Client: How can a small protein cover a long, greasy helical surface while also satisfying the charged side chains scattered along it? My target is the Nu1 subunit of terminase, a phage DNA packaging protein from Bradyrhizobium.

Target sequence: MAETVPIDRPPAAGATVSQPRSRKAATVSASALALHLDCSRTYIGKLEAEGVFQRQGDGFSLDGSRVAYLRYLRRKRQQSPRAAADAEHAVAKAALLRLRIEEKQRGLVRRADVDELIDQIAGVTLTALSSLPARCAPRGDLAIRRSIERVVFEVRTEIANVCQQMADKCSEPPLSEQD

Starting minibinder, 68 residues: RHFRFFGGDVVEEILEATLEMISRFARSFPPGQQEVLIRIAADHLEEIFGDFVDADDLVEDLRRRLRR

Structure prediction before any mutation:
């Protein structure tokens, strides 16, 4: 029945599609199972040898074989090395895009804004240092106050030198600004 | 370094004032430029303060301030 189609078309009556006709275990040949699953008979034999399909008597259960085949396809898809490689490539690509965005953003900062930031850092730092002699030296102890003032002067000079050296390094325009 | 003369509490006070200024300065810029400016600032602070700071820690501190 399942291997050959009668010369008549399937009847309009629903008697041929009912599960009650499967009280004989609804087993089918390997050829019929291949037709049902849209694959070759040779492939049915291969999967049977691998233990995916199990015979019930001298045939295959249609419903049981369908479930087993769908489970096999899901397992094979989840274990695919291609799917794992695709995930790794997506992660690497996202990381590369983030790096490119960060590089581009660095090119968008104006030199004048960097110079102003450096100037403000120096200004706040030096202002805080200027208050230290009066805050740290006891009133009337000129030796301690002069010692603190000397150290503050040396630190202010070092900071000014560092800021000047960094400004000299930044004198070249960013590559995006060289046009 | 000359900052060793002043002790840790003084260095922290100077850093706090400086970090707050940097966050106010950077806040007026777009978020992408904020990230660039705070990295530059943190690197400069590491150059100035040496052993008292780590630039990566300062960047994270500045990120927290900008989120407020």

Consultant: The binder meets it with an opening loop and two helices. Every structure and binding effect here is a computed judgment, not a measurement. Substitutions are always in the binder, and the residues they touch belong to the target.

Client: Do H2N, I22L and F25W damage the interface? H2 touches target E154 and V155, I22 meets L117 and I121, and F25 covers E116, L117 and Q120.

Consultant: Yes, predicted binding suffers badly. No reliable complex emerges, so contacts cannot identify a culprit. The start remains the running best.

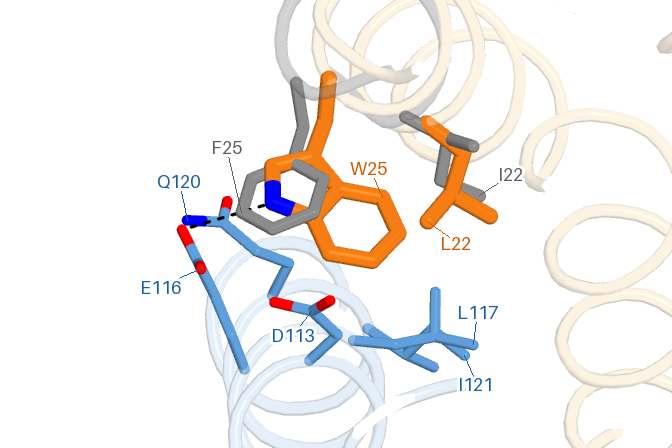
F25W and I22L near target L117 and I121, with old side chains gray, new ones orange and target residues blue. Throughout, dashed lines are the polar contacts of just the one model drawn; a bond that most other predictions lack is treated as absent in the text.

Client: Do H2R, E13P, I14A and F25L leave binding intact? E13 pairs with target R135, and I14 rests against T125 and A128.

Consultant: No, they severely impair predicted binding, leaving the binder's placement uncertain. Proline may disrupt the first helix, while alanine and leucine offer less hydrophobic surface.

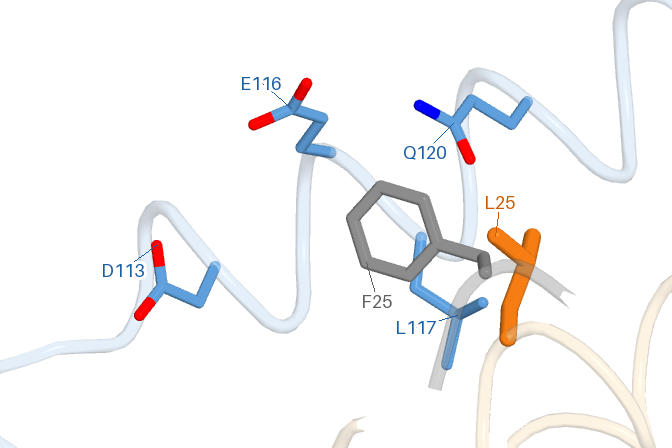
F25L beside target E116, L117 and Q120.

Client: Briefly, how do H2P, F5H and F29Y change binding? H2 touches target E154 and V155, F5 meets I148 and V151, and F29 meets D113.

Consultant: They boost predicted binding, making this candidate the running best. P2 shifts to E158 and I159, H5 keeps V151, and Y29 hydrogen-bonds to D113. A hydroxyl plausibly suits that carboxylate, though no substitution is isolated.

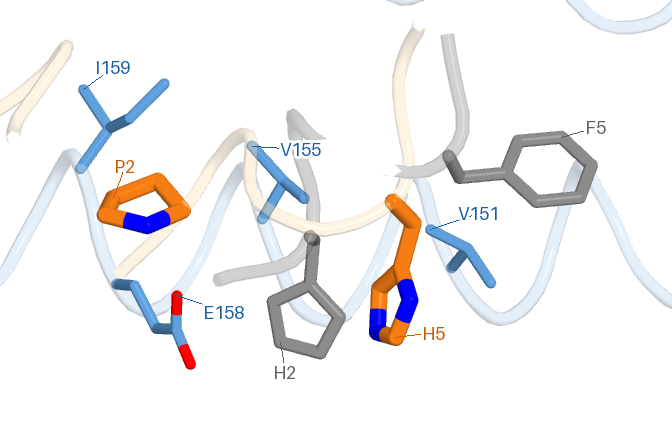
H2P and F5H near target V151, E158 and I159, with the old binder overlaid on the new pose.

Client: With S28R, H44A and A55P, would binding suffer? Only H44 has steady partners, target I118 and M166.

Consultant: No, it is expected to hold steady, so these are not kept. R28 forms a salt bridge with E116, A44 only grazes the target, and P55 finds no partner. Gains and losses may cancel.

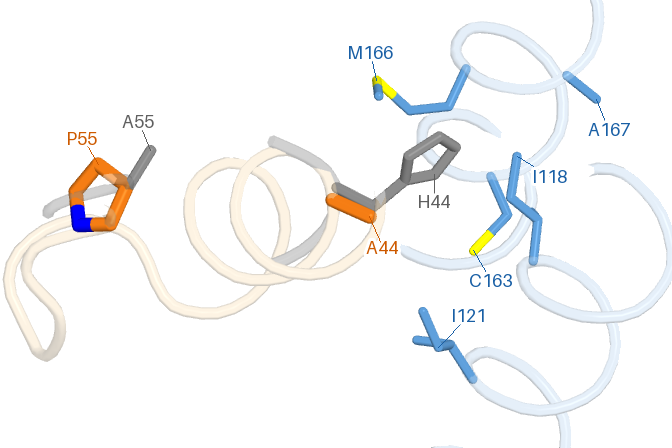
H44A and A55P, with target I118, I121 and M166.

Client: Can you tell me whether P2H, F25Y and H44F damage the interface? P2 touches target E158 and I159, F25 covers E116, L117 and Q120, and H44 meets I118 and M166.

Consultant: No, predicted binding holds, and the running best stands. Y25 hydrogen-bonds to E116 and the D113 backbone, F44 reaches more hydrophobic surface, and H2 returns to E154 and V155. The added contacts bring no evident net benefit.

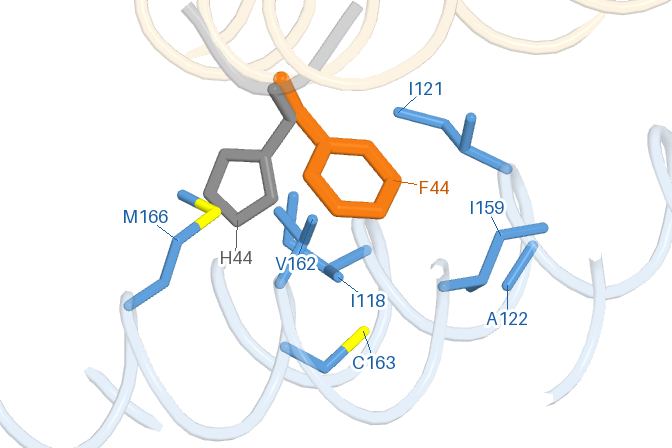
H44F among target I118, I121, V162 and M166.

Client: Is binding intact after R4I, H44Y and I48K? R4 pairs with target E158, H44 meets I118 and M166, and I48 touches I159.

Consultant: No, modelled binding falls sharply. Y44 spreads onto I121 and V162, but I4 and K48 lack steady partners. Losing a salt bridge and putting charge beside hydrophobic I159 are plausible causes.

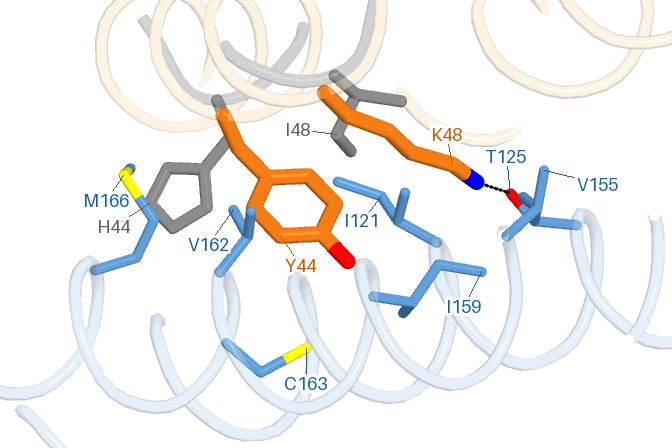
H44Y and I48K near target I159, V162 and M166.

Client: How do T18L, M21A and D43F change binding? T18 touches target I121, M21 covers Q120, I121 and V124, and D43 skims M166.

Consultant: They leave predicted binding about as it is and are dropped. L18 adds V124 and F43 settles against M166, perhaps offsetting the packing that A21 gives up.

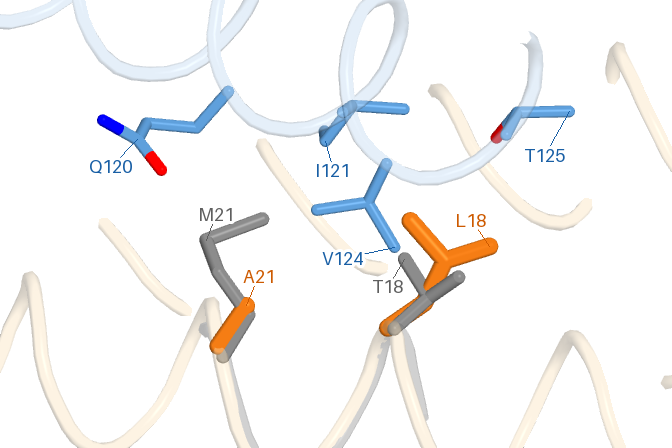
T18L and M21A beside target Q120, I121 and V124.

Client: If F6E, I14T and A41W were made, would binding suffer? F6 contacts target L129, L132 and V151, I14 meets T125, A128 and L129, and A41 brushes L117 and I121.

Consultant: Yes, heavily, in the prediction, with no dependable bound arrangement. Polar groups probably suit that greasy patch poorly, and tryptophan may crowd its neighbours.

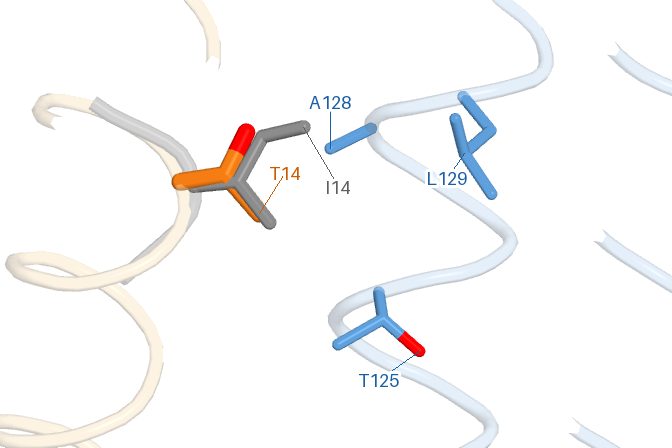
I14T near target T125, A128 and L129, overlaid on the earlier pose.

Client: Do L37M, L45M and E47V leave binding intact? L37 touches target V109 and L117, L45 grazes I121, and E47 meets V162 and M166.

Consultant: Yes, predicted binding is essentially untouched, and the running best stays. Those contacts persist, with M37 adding D113. Methionine presumably stands in adequately for leucine, and the charge at binder position 47 seems dispensable.

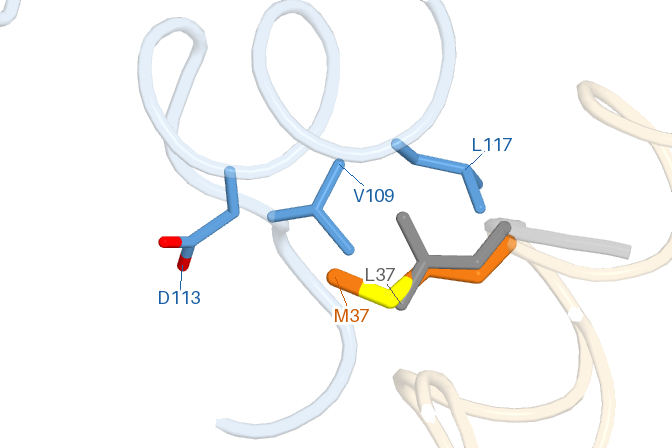
L37M beside target V109, D113 and L117.

Client: What do G32E, A41K, L45F and E47D do to binding? G32 skims target R106 and G107, A41 and L45 lie near I121, and E47 meets V162 and M166.

Consultant: They greatly erode predicted binding, and no trustworthy pose results. Lysine near hydrophobic target L117 and I121 is one suspect, and crowding by phenylalanine is another.

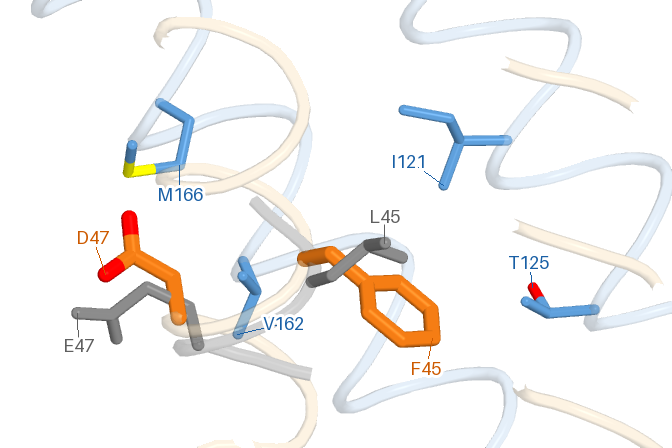
E47D and L45F near target I121, V162 and M166, overlaid on the earlier pose.

Client: Would binding suffer with F3M, A17L, T18N and M21A? F3 touches target I159, A17 grazes V124, T18 meets I121, and M21 covers Q120, I121 and V124.

Consultant: No, it is predicted to improve, and this becomes the running best. N18 lies against V124 and hydrogen-bonds to T125, while M3, L17 and A21 make only light contact. Binder I22 and I40 gain target L117. The polar pairing and a closer fit may both help, but the credit belongs to the set.

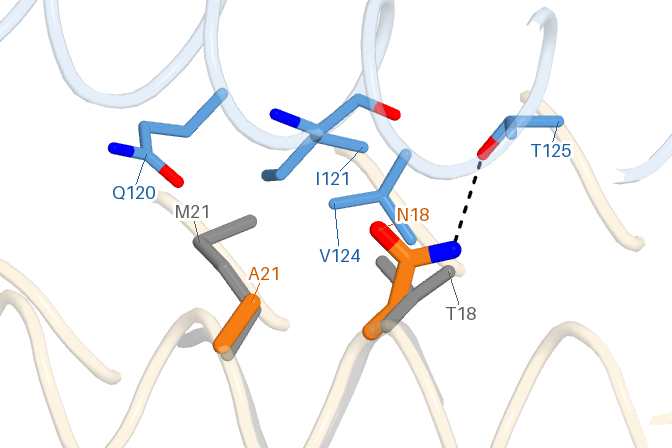
T18N and M21A beside target Q120, V124 and T125.

Client: Do A21I, L37K and A41D damage the interface? A21 brushes target Q120 and V124, L37 touches V109 and L117, and A41 also meets L117.

Consultant: Yes, computed binding suffers severely, without a credible docking. Burying charges against L117 would probably be costly, since they must shed water.

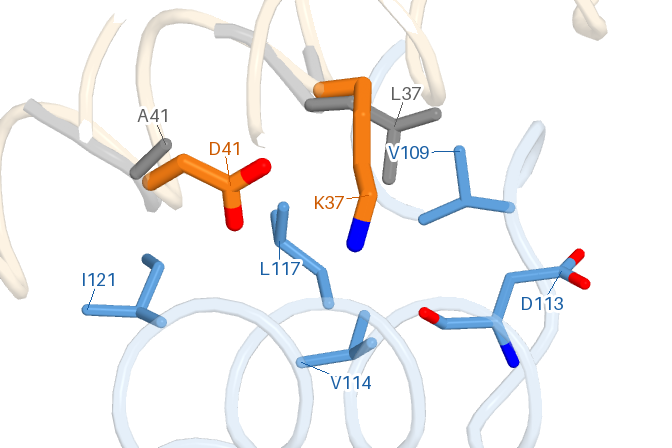
L37K and A41D near target V109 and L117, overlaid on the earlier pose.

Client: Does binding survive L17A, F25Y and H44F? L17 skims target V124 and A128, F25 covers E116 and L117, and H44 now contacts I118, I121, V162, C163 and M166.

Consultant: Yes, it is predicted to be about the same, so nothing carries forward. Y25 again makes its hydrogen bonds, F44 keeps histidine's partners, and A17 grazes V124. Leucine at binder position 17 therefore looks unnecessary.

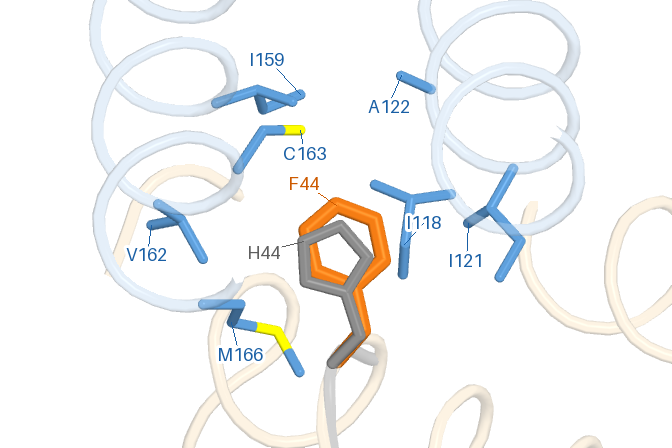
H44F among target I118, V162, C163 and M166.

Client: Explain how P2N, I40M and I48F change binding. P2 touches target E158 and I159, I40 meets V114 and L117, and I48 meets I159.

Consultant: They erode predicted binding. N2 moves to V155, M40 loses L117, and F48 keeps I159. Binder R4 also loses its salt bridge to target E158, perhaps because the loop shifts without proline.

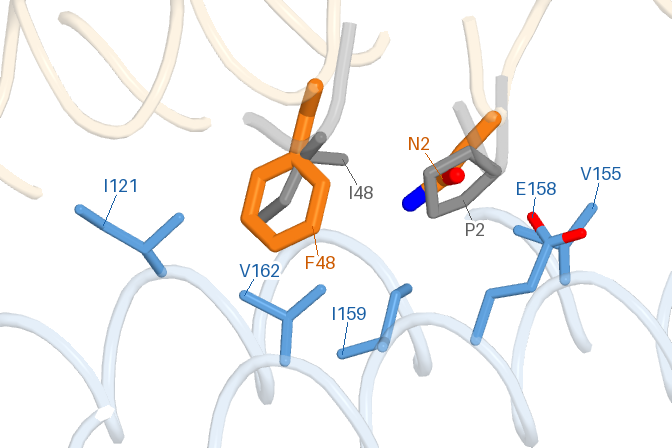
P2N and I48F near target V155, E158 and I159.

Client: Would P2W, I14Y and F25Y hurt binding? P2 contacts target E158 and I159, I14 meets T125, A128 and L129, and F25 covers E116 and L117.

Consultant: Yes, a large loss is expected, and the complex cannot be placed reliably. F25Y is tolerated in other candidates, so suspicion falls on the bulk of W2 or Y14.

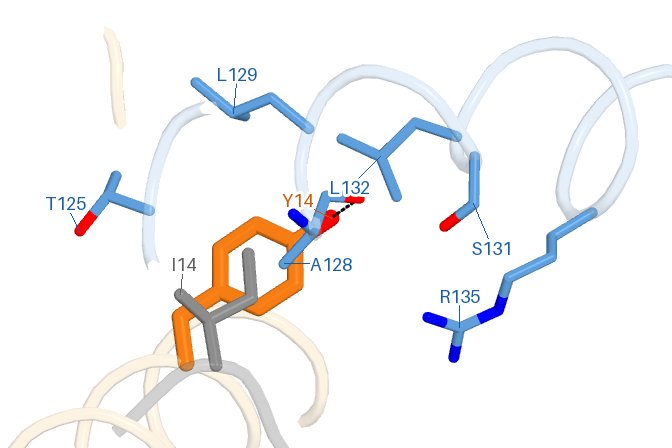
I14Y beside target T125, A128, L129 and L132.

Client: Do F6V, E13Q, I22Y and L45F harm the interface? F6 covers target L129, L132, V151 and V155, E13 pairs with R135, I22 meets L117 and I121, and L45 grazes I121.

Consultant: Yes, predicted binding drops steeply, with no convincing pose to inspect. Valine may underfill the patch, glutamine cannot form the salt bridge, and the new rings may clash.

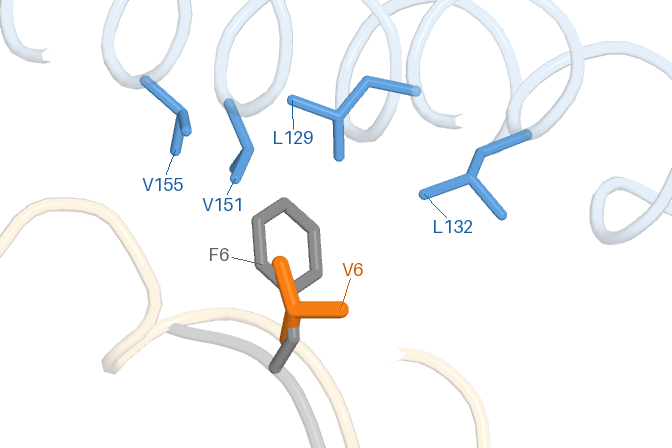
F6V among target L129, L132, V151 and V155.

Client: Do S28R, I40R and H44A leave binding intact? S28 has no steady partner, I40 touches target V114 and L117, and H44 contacts I118, I121, V162, C163 and M166.

Consultant: Yes, and predicted binding improves, so they are kept. R28 pairs with E116, R40 brushes V114, I118 and C170, and A44 retains M166. The backbone of binder A21 gains a hydrogen bond to target Q120. The salt bridge may help, but S28R and H44A bring no gain alongside A55P in an earlier candidate, so the contacts do not fully explain this.

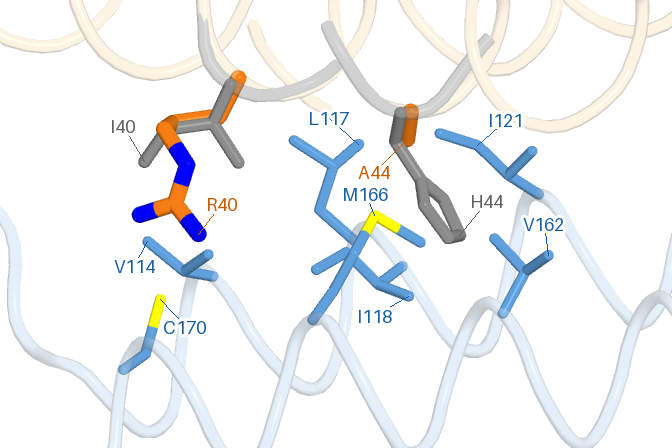
H44A and I40R near target V114, I118, M166 and C170.

Client: Which design is best overall?

Consultant: This last candidate, whose predicted binding is far better than the start's, with a confidently modelled interface. It carries H2P, F3M, F5H, A17L, T18N, M21A, S28R, F29Y, I40R and H44A.

Final sequence: RPMRHFGGDVVEEILELNLEAISRFARRYPPGQQEVLIRRAADALEEIFGDFVDADDLVEDLRRRLRR

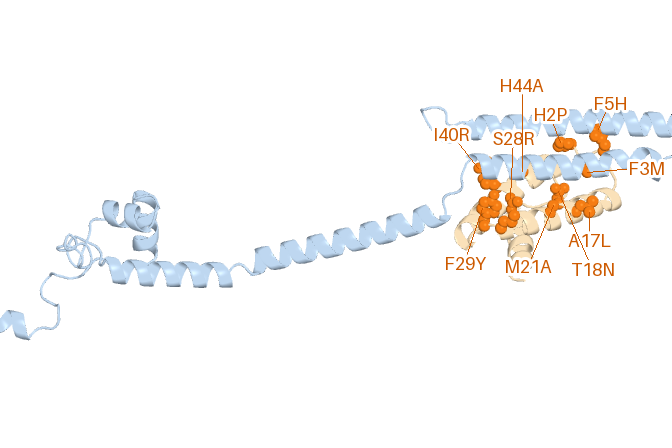
The final complex, with the target pale blue, the binder pale orange and side chains that differ from the start as orange spheres.

Client: What does this target want from a binder?

Consultant: The predictions favor a well-fitted hydrophobic strip. Binder F6, V10 and I14 cover the patch around target L129 and L132. Binder I22, F25, L37 and a small A41 surround target L117, while binder P2 and I48 meet target I159.

Along that strip, the favored design matches polar partners. Binder R4, E13 and R28 form salt bridges with target E158, R135 and E116, and binder N18 and Y29 hydrogen-bond to target T125 and D113. Alanine suffices at binder positions 21 and 44.

The predictions argue against charge at binder positions 6, 37, 41 and 48, shrinking F6 or I14, large rings at 14, 22, 41 or 45, and proline within the first helix. Because the substitutions come in groups, each of these warnings remains an inference.